The target, a STAS/SEC14 domain-containing protein from Gammaproteobacteria: MPTVQIKAQLSFDELQNVVKQFNSSDLERFALFVYQIHAQRKAPSLPRRESELVMKINQKLPSEIQVAYDNLIAKRQTETLNSKECQELLDFTEKVEQFEAKRIEAMTELGGLRQISLTQLMNDLGIKSPAYV

The starting binder, an antibody Fv: VH: DVQLQESGPSLVKPSQTLSLTCSVTGDAKKIPRFSWIRKFPGNRLEYMGYVRRTGGANYNPSLKSRISITRDTSKNQYYLDLNSVTTEDTATYYCANLRRNYWGQGTLVTVSA VL: DIVLTQSPATLSVTPGNSVSLSCRASQSVSAFFHWYQQKSHESPRLLIKAADSRYSGIPSRFSGSGSGTDFTLSINSVETEDFGMYFCQQFDTSPTTFGGGTKLEIK

Predicted complex (target, then binder):
């Protein structure tokens, strides 16, 4: 028996009408197939914890802090900072280091889940150590 | 709370390599880098260099040809290797994080034939 | 390297009196400058960060001042636990360097 392949778009209602025409055997097979697809889509494709860790790793330093930090770093390279500016830079450096520490914690946990080293995980994600004092 | 502990030989012969370990306990995940500082007889302090938890190192230029600072993050250990030692390398060696004010107790290393 | 020159090398004081310790840098280090105390058989203890800010838990009798090249650590009403070595440190220019120290001893 020859077969011909046809490509068509069906609305959901049209598909329902086609399914109503199935005999009992085909309807039962289709129901099991639909149920299998539904179950596969409800199963997580990525463990929830790994997804949470990837989101933490990809978080960026708030732009206000990054801009203020970069401005003081640039000024330090061309001028003598006064005591207040030195204290401000040290305070921003602390915030940057705390942010990076949280990021390192997340990477370490993810590496443990994937059974790879921190160095290998950083390479896999394209992450480099931040530059700071 | 973070604690640093130096370990290694207390006596090394000239021309050998001095190898020390810094073992870190407590909440070390928040410490991004670890430094080595030494104190000579006569109380002179010298900053030797550091290594980041992520692998990068930076060395005092006066030691750059002889020094290596490495790490093993799975063990929370940080290592100092100083090659071709002489009696002038006799000192108390500290591991530290200067920004967070964490210091080990120090270990005296004597270089003597 | 930036040279830090501490003076005096030794300072004898009767408890209750006040003292000042000096540290001079060979070039400006802005306020990227710390003071440490080290007692016998102990690790260094941070006293003053960024030239003038007391570290957490440091008594108010300790104060720091200066910026650029000239720095001073002041101790009002010295107590018996204050005797020991005092070091300055700069961290403006790599490599970080330390002063030669001032020994504070009982008169």
């Amino acid at each position: 028996m020859p077969t011909v392949q046809i490509k068509a778009q069906l609305s959901f209602d049209e598909l329902q009408n086609v399914v109503k025409q199935f005999n009992s055997s085909d309807l039962e097979r289709f129901a099991l197939f639909v149920y299998q697809i539904h179950a596969q889509r409800k199963a997580p494709s990525l463990p929830r914890r790994e997804s949470e860790l990837v989101m933490k790793i990809n978080q960026k330093l708030p732009s206000e802090i990054q801009v203020a930090y970069d401005n003081l770093i640039a000024k330090r390279q061309t001028e003598t900072l006064n005591s207040k500016e030195c204290q401000e830079l040290l305070d921003f450096t602390e915030k940057v280091e705390q942010f990076e520490a949280k990021r390192i914690e997340a990477m370490t946990e993810l590496g443990g889940l994937r059974q790879i080293s921190l160095t290998q995980l950083m390479n896999d994600l394209g992450i480099k150590s931040p530059a700071y004092v | 709370d973070v604690q640093l502990q130096e370990s290694g030989p207390s006596l090394v012969k000239p021309s050998q390599t001095l190898s020390l370990t810094c073992s870190v306990t407590g909440d070390a995940k928040k410490i991004p880098r670890f430094s080595w500082i030494r104190k000579f007889p006569g109380n002179r302090l010298e900053y030797m260099g550091y290594v980041r938890r992520t692998g990068g190192a930076n060395y005092n230029p006066s030691l750059k040809s002889r020094i290596s600072i490495t790490r093993d993050t799975s063990k929370n250990q940080y290592y100092l290797d100083l090659n071709s030692v002489t009696t002038e390398d006799t000192a108390t060696y500290y591991c530290a994080n200067l920004r967070r004010n964490y210091w080990g107790q120090g270990t005296l290393v004597t270089v003597s034939a | 390297d930036i040279v830090l020159t501490q003076s005096p090398a030794t300072l004898s004081v009767t408890p209750g009196n006040s003292v000042s310790l000096s540290c001079r840098a060979s070039q400006s280090v802005s306020a990227f400058f710390h003071w440490y105390q080290q007692k016998s058989h102990e690790s260094p203890r941070l006293l003053i960060k960024a030239a003038d800010s007391r570290y957490s838990g440091i008594p108010s009798r300790f104060s720091g001042s200066g910026s650029g090249t000239d720095f001073t650590l002041s101790i009002n009403s010295v107590e018996t636990e204050d005797f020991g070595m005092y070091f300055c440190q700069q961290f403006d220019t790599s490599p970080t360097t330390f002063g030669g120290g001032t020994k504070l001893e009982i008169k």

The site spans helices and loops. The light chain faces target Arg76, Leu81, Cys86, Leu89 and Leu90. Heavy CDR-H3 meets the acidic helix bearing Glu94 and Glu97, while CDR-H2 reaches Ile104, Met122 and the loop from Ser129 to Tyr132.

All structures here are models, so every binding effect drawn from them is a prediction. Numbering runs sequentially along each chain. Binder residues are marked heavy or light, and the rest are the target's. Each design is made from and compared with the reference, the best design up to that point.

## Design 1

Problem: What does light D92N do in CDR-L3?

Solution: It is predicted to stabilize the complex and becomes the reference. Light Asp92 makes a salt bridge and a backbone hydrogen bond with target Arg76, whereas neutral Asn only grazes it. Light Ala31 also loses contact with Ser83. These losses do not explain the gain.

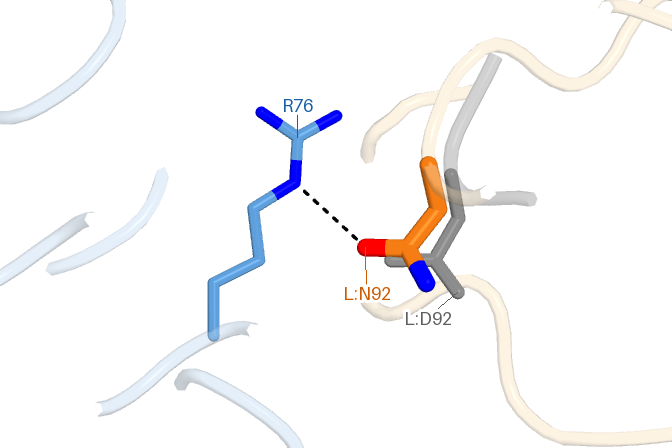
Light D92N beside target Arg76, with the old side chain gray, the new one orange and target residues blue. Throughout, dashed lines are the polar contacts of just the one model drawn; some don't hold up in repeat predictions, and the text doesn't count them.

## Design 2

Problem: How does heavy R99Y fare in CDR-H3?

Solution: Predicted affinity falls, and the reference stays. Heavy Arg99 lies against target Thr93 and Glu97, pairing with the latter's charge. Tyr rests on Leu90 instead, and heavy Arg71 loses its hydrogen bond to Thr119. In this pose, the ring apparently fails to make up for the lost polar contacts.

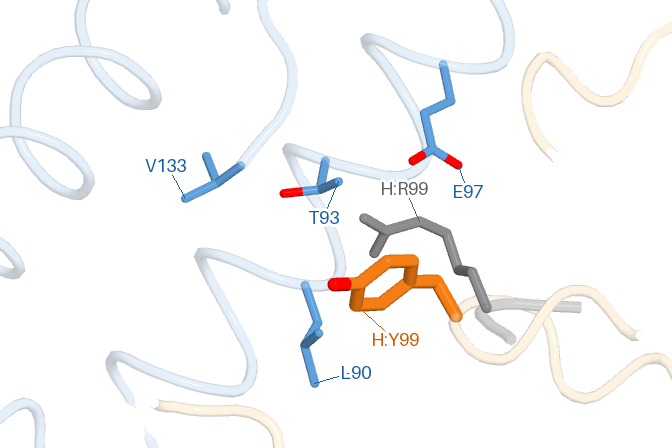
Heavy R99Y with target Leu90, Thr93, Glu97 and Val133.

## Design 3

Problem: What follows from light F32I in CDR-L1?

Solution: Predicted affinity falls sharply, so the edit is dropped. Light Phe32 nestles among target Arg76, Leu81, Cys86, Leu89 and Leu90. With Ile, no reliable bound arrangement emerges. A smaller, branched side chain probably cannot fill this largely hydrophobic pocket as the flat ring does.

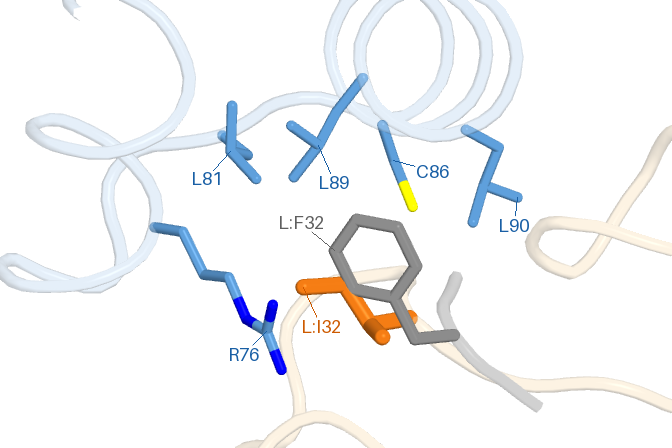
Light F32I among target Arg76, Leu81, Cys86, Leu89 and Leu90.

## Design 4

Problem: What is the effect of heavy P32R + T54F + R99K?

Solution: The combination is predicted to destabilize the complex severely and is discarded. In the reference, heavy Pro32 touches target Glu97, heavy Thr54 contacts Ile104, Met122 and Ser129, and heavy Arg99 pairs with Glu97. The edited binder cannot be placed with confidence. Added bulk may crowd the interface, but no single edit can be blamed.

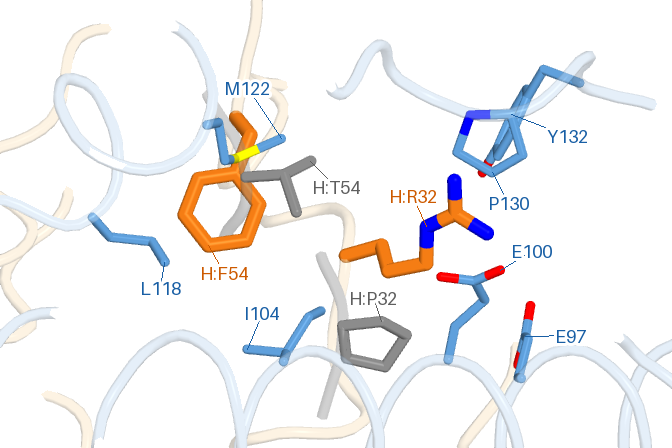
Heavy T54F and P32R near target Glu97, Glu100, Ile104 and Met122.

## Design 5

Problem: What does heavy R52Q change in CDR-H2?

Solution: Predicted affinity rises, making this the reference. Heavy Arg52 only brushes target Pro130 and Tyr132, but Gln hydrogen-bonds to the Pro130 backbone. Heavy Arg33 also gains salt bridges with Glu97 and Glu100 and contact with Tyr132. A less bulky donor may fit the loop better and let its neighbors settle.

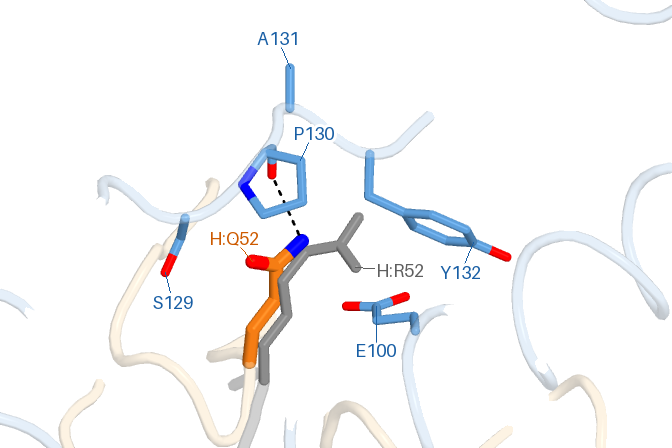
Heavy R52Q beside target Ser129, Pro130 and Tyr132.

## Design 6

Problem: How does the complex respond to heavy P32T in CDR-H1?

Solution: The edit is predicted to stabilize it and is carried forward. Heavy Pro32 skims target Glu97 and Glu100. Thr hydrogen-bonds to Glu97 and fits against Glu100, Ala101 and Ile104, so its hydroxyl and methyl plausibly suit this partly acidic, partly nonpolar surface. Heavy Arg53 gains a salt bridge with Glu105, while heavy Arg33 loses those with Glu97 and Glu100.

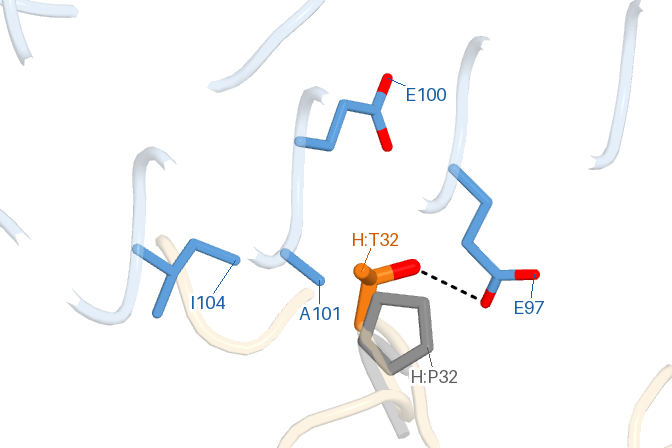
Heavy P32T against target Glu97, Glu100, Ala101 and Ile104.

## Design 7

Problem: What comes of light A50H in CDR-L2?

Solution: Predicted affinity holds about level, and the reference is unchanged. Light Ala50 hardly reaches target Leu90. The larger His leans on it, but light Phe91 loses its own contact there, so one contact seems to replace another.

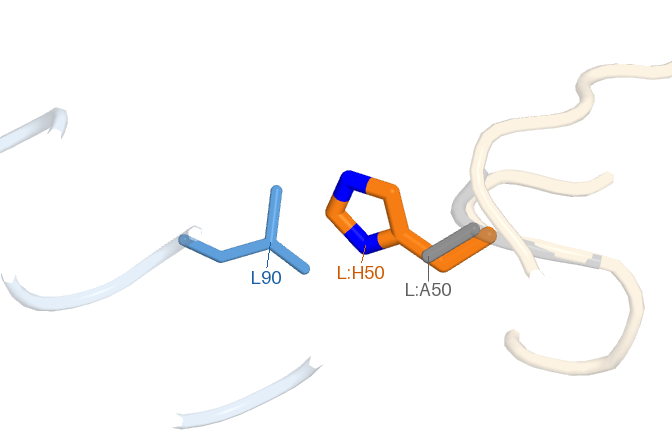
Light A50H next to target Leu90.

## Design 8

Problem: How does light S94R fare in CDR-L3?

Solution: It is predicted to leave stability essentially unchanged and is not kept. Neither Ser nor Arg makes a lasting contact with the target, which probably leaves the added charge in solvent.

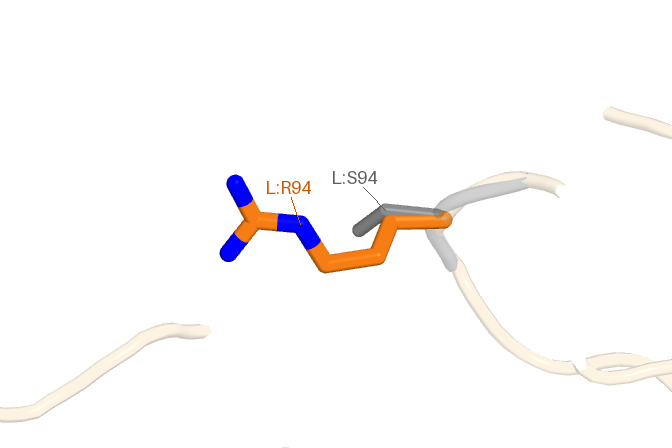
Light S94R, with no target residue close enough to draw.

## Design 9

Problem: What does heavy T54S do in CDR-H2?

Solution: Predicted affinity barely moves, so heavy Thr54 stays. Both side chains sit against target Ile104, Met122 and Ser129 and make the same hydrogen bonds to Ser129. The shared hydroxyl and small size appear to matter more than the methyl group.

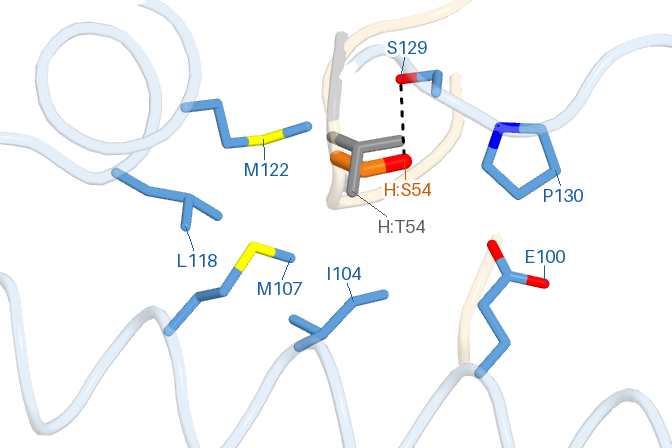
Heavy T54S near target Ile104, Met122 and Ser129.

## Design 10

Problem: What follows from heavy R99Y + light S30L + light S94R?

Solution: The set is predicted to destabilize the complex and is dropped. Heavy Tyr99 trades the salt bridges with target Glu94 and Glu97 for hydrogen bonds to Glu94. Light Leu30 touches Leu81 but lacks Ser's hydrogen bond to its backbone, and light Ser28 lets go of Thr80. Light Arg94, formerly a Ser without a partner, reaches the Tyr132 backbone and Val133. The polar losses may outweigh the gains, though the edits cannot be separated.

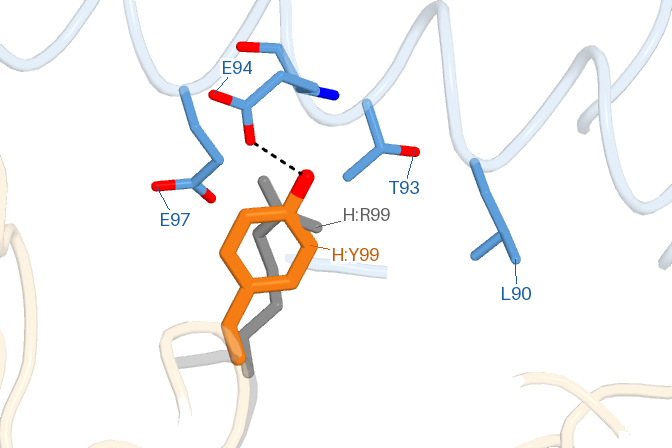
Heavy R99Y with target Leu90, Thr93, Glu94 and Glu97.

## Design 11

Problem: What is the effect of light S30Q in CDR-L1?

Solution: Predicted affinity falls, and light Ser30 is retained. Gln lies against target Glu79 and Leu81 without making Ser's hydrogen bond to the Leu81 backbone. Light Ser28 loses its bond to Thr80, and light Asn92 leaves Arg76. The longer side chain probably disturbs the close fit between the two loops.

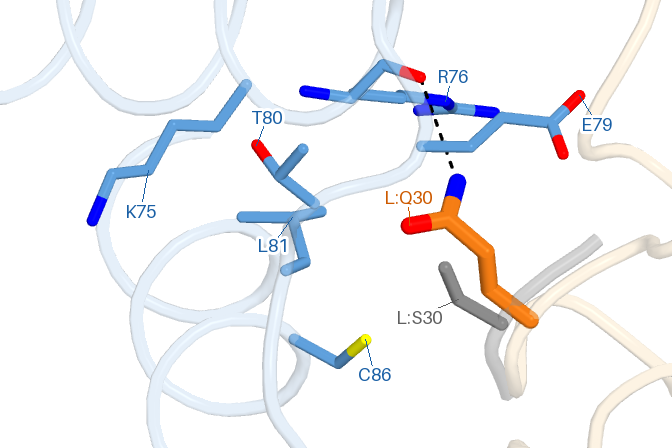
Light S30Q beside target Glu79, Thr80 and Leu81.

## Design 12

Problem: What does heavy Q52K change?

Solution: Predicted affinity is much the same, so the reference stands. In the current model, heavy Gln52 only lightly touches target Ser129 and Pro130. Lys bonds to the Pro130 backbone and forms a salt bridge with Glu100, while heavy Thr54 loses its packing against Ser129. Positive charge is evidently tolerated, but the cost of shedding water may offset the new pairing.

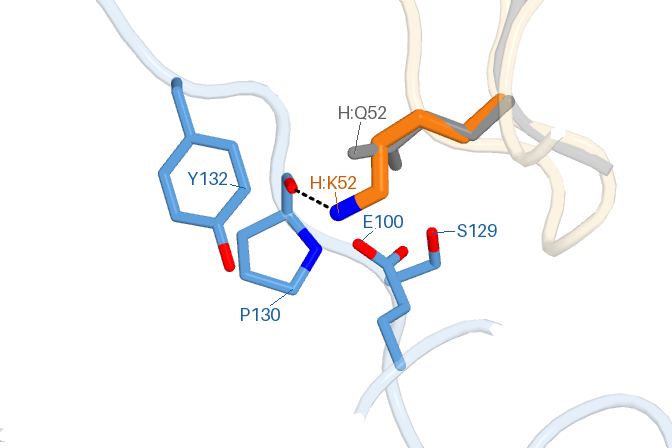
Heavy Q52K near target Glu100, Ser129, Pro130 and Tyr132.

## Design 13

Problem: How does heavy R100Y + light F32Y + light N92E fare?

Solution: Predicted affinity falls steeply, and none of the edits is kept. Heavy Tyr100 touches target Glu94 but forfeits Arg's salt bridges with Glu94 and Glu97. Light Tyr32 keeps Arg76 and Cys86 while losing Leu81, Leu89 and Leu90, perhaps because its hydroxyl suits the pocket poorly. Light Glu92 turns simple contact with Arg76 into a salt bridge, which does not rescue the design. Each edit's share is unknown.

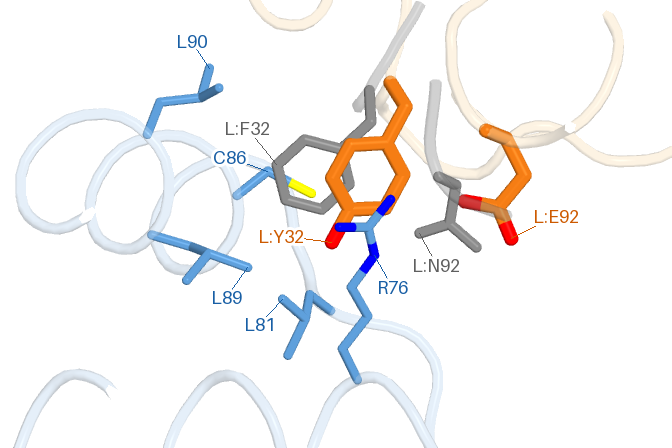
Light F32Y and N92E with target Arg76, Leu81, Cys86, Leu89 and Leu90.

## Design 14

Problem: What comes of light S30L + A50H + S94R?

Solution: Together they are predicted to have little effect, and the reference remains. Light Leu30 exchanges the backbone hydrogen bond for packing against target Arg76, Leu81 and Cys86. Light His50 again takes over Leu90 from light Phe91, and light Arg94 bonds to the Tyr132 backbone. Gains and losses seem to balance. Design 10 has heavy Tyr99 in place of the His edit, hinting that Tyr contributes to the fall there.

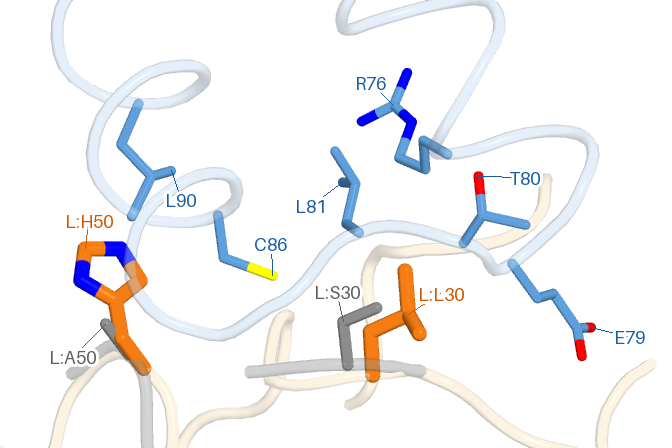
Light S30L and A50H near target Arg76, Leu81, Cys86 and Leu90.

## Design 15

Problem: What is the effect of heavy N58G + heavy R99Y + light Y55F?

Solution: The combination is predicted to stabilize the complex and becomes the reference. Heavy Gly58 gives up Asn's faint contact with target Tyr132, and light position 55 has no steady partner before or after. Heavy Tyr99 loses Arg's salt bridges but rests on Thr93 and Glu97 and hydrogen-bonds to the side chain and backbone of Glu94. Heavy Arg33 regains Glu97, and heavy Gln52 bonds to Ser129.

Since Tyr99 also appears in designs with lower predicted affinity, its value probably depends on context. The other edits may act through loop shape, but the credit belongs to the set.

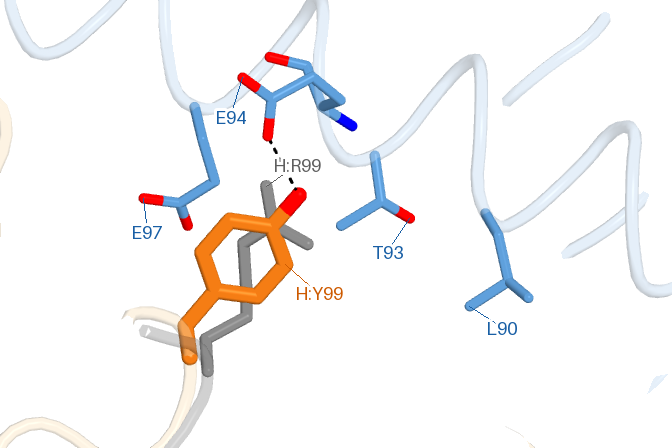
Heavy R99Y alongside target Leu90, Thr93, Glu94 and Glu97.

## Design 16

Problem: What does heavy G56L do in CDR-H2?

Solution: It is predicted to destabilize the complex greatly and is discarded. Heavy Gly56 hydrogen-bonds through its backbone to target Ser129, which Leu merely touches. Heavy Tyr50 loses Tyr132, heavy Thr54 loses packing on Ser129, and heavy Arg33 loses its salt bridge with Glu97. Gly probably permits a backbone shape or close approach that Leu prevents.

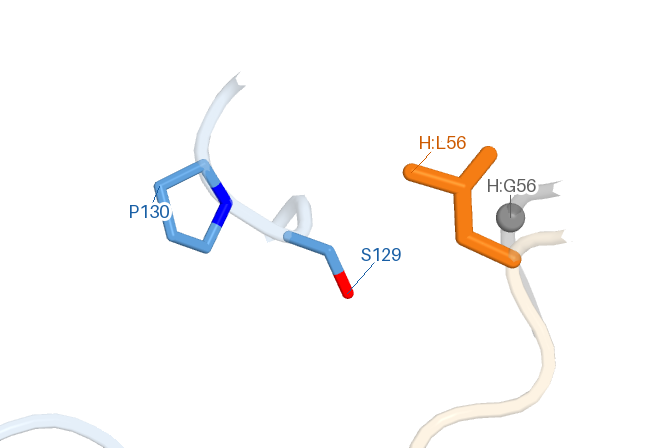
Heavy G56L beside target Ser129 and Pro130.

## Design 17

Problem: What follows from light S30D?

Solution: Predicted affinity falls by a wide margin, so the reference stays. Asp preserves the hydrogen bond to the target Leu81 backbone and adds contact with Thr80. Its charge may be unfavorable near Glu79 or costly to bury. Although the light chain gains contacts with Ser83, heavy Tyr99 loses a bond to Glu94 and heavy Gln52 its bond to Ser129, suggesting a wider shift.

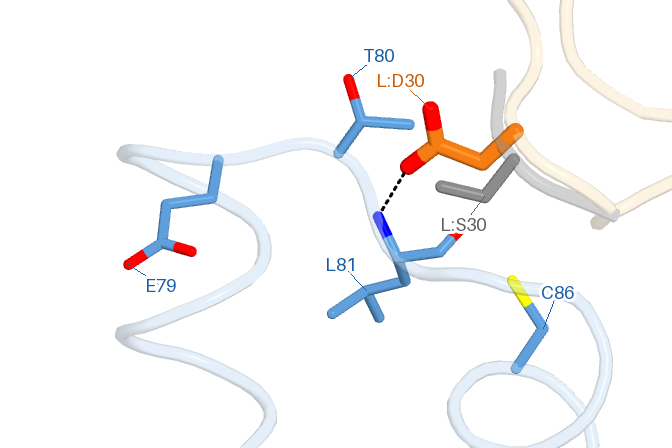
Light S30D near target Glu79, Thr80, Leu81 and Cys86.

## What the target wants

Design 15 is the best overall, with a confidently modeled interface and predicted affinity far above the start. It carries heavy P32T + R52Q + N58G + R99Y and light Y55F + D92N.

Its sequence: VH: DVQLQESGPSLVKPSQTLSLTCSVTGDAKKITRFSWIRKFPGNRLEYMGYVQRTGGAGYNPSLKSRISITRDTSKNQYYLDLNSVTTEDTATYYCANLYRNYWGQGTLVTVSA VL: DIVLTQSPATLSVTPGNSVSLSCRASQSVSAFFHWYQQKSHESPRLLIKAADSRFSGIPSRFSGSGSGTDFTLSINSVETEDFGMYFCQQFNTSPTTFGGGTKLEIK

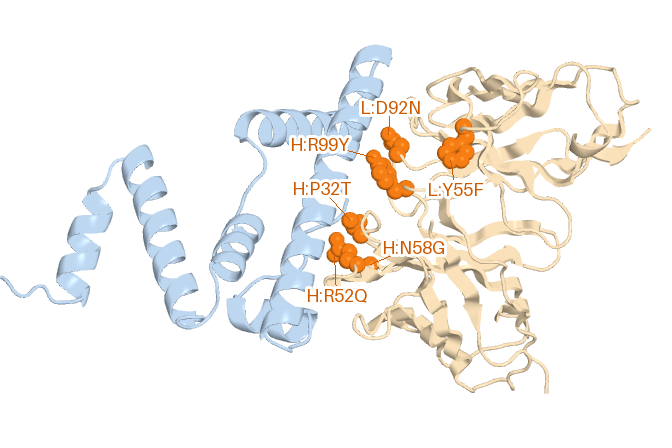
The final complex, with the target pale blue, the binder pale orange and side chains that differ from the start as orange spheres.

On the light chain, the predictions favor Phe32 in the pocket around target Leu81, Cys86, Leu89 and Leu90, small neutral Ser30 against the Leu81 backbone, and Asn over Asp at position 92 beside Arg76. Light positions 50 and 94 offer little with the residues tried.

Along the acidic helix, they favor heavy Thr32 near Glu97 and Ile104, and the best design keeps heavy Arg33 and Arg100 paired with Glu97 and Glu94. Heavy Tyr99 is favored only in company with heavy Gly58 and light Phe55. At the loop around Ser129, they favor Gln or Lys at heavy 52, Thr or Ser at heavy 54, and Gly at heavy 56.

The predictions argue against replacing light Phe32, putting Asp or Gln at light 30, or adding bulk at heavy 56. They also warn against choosing an edit for its salt bridge alone, since close fit and well-placed hydrogen bonds appear to matter more here.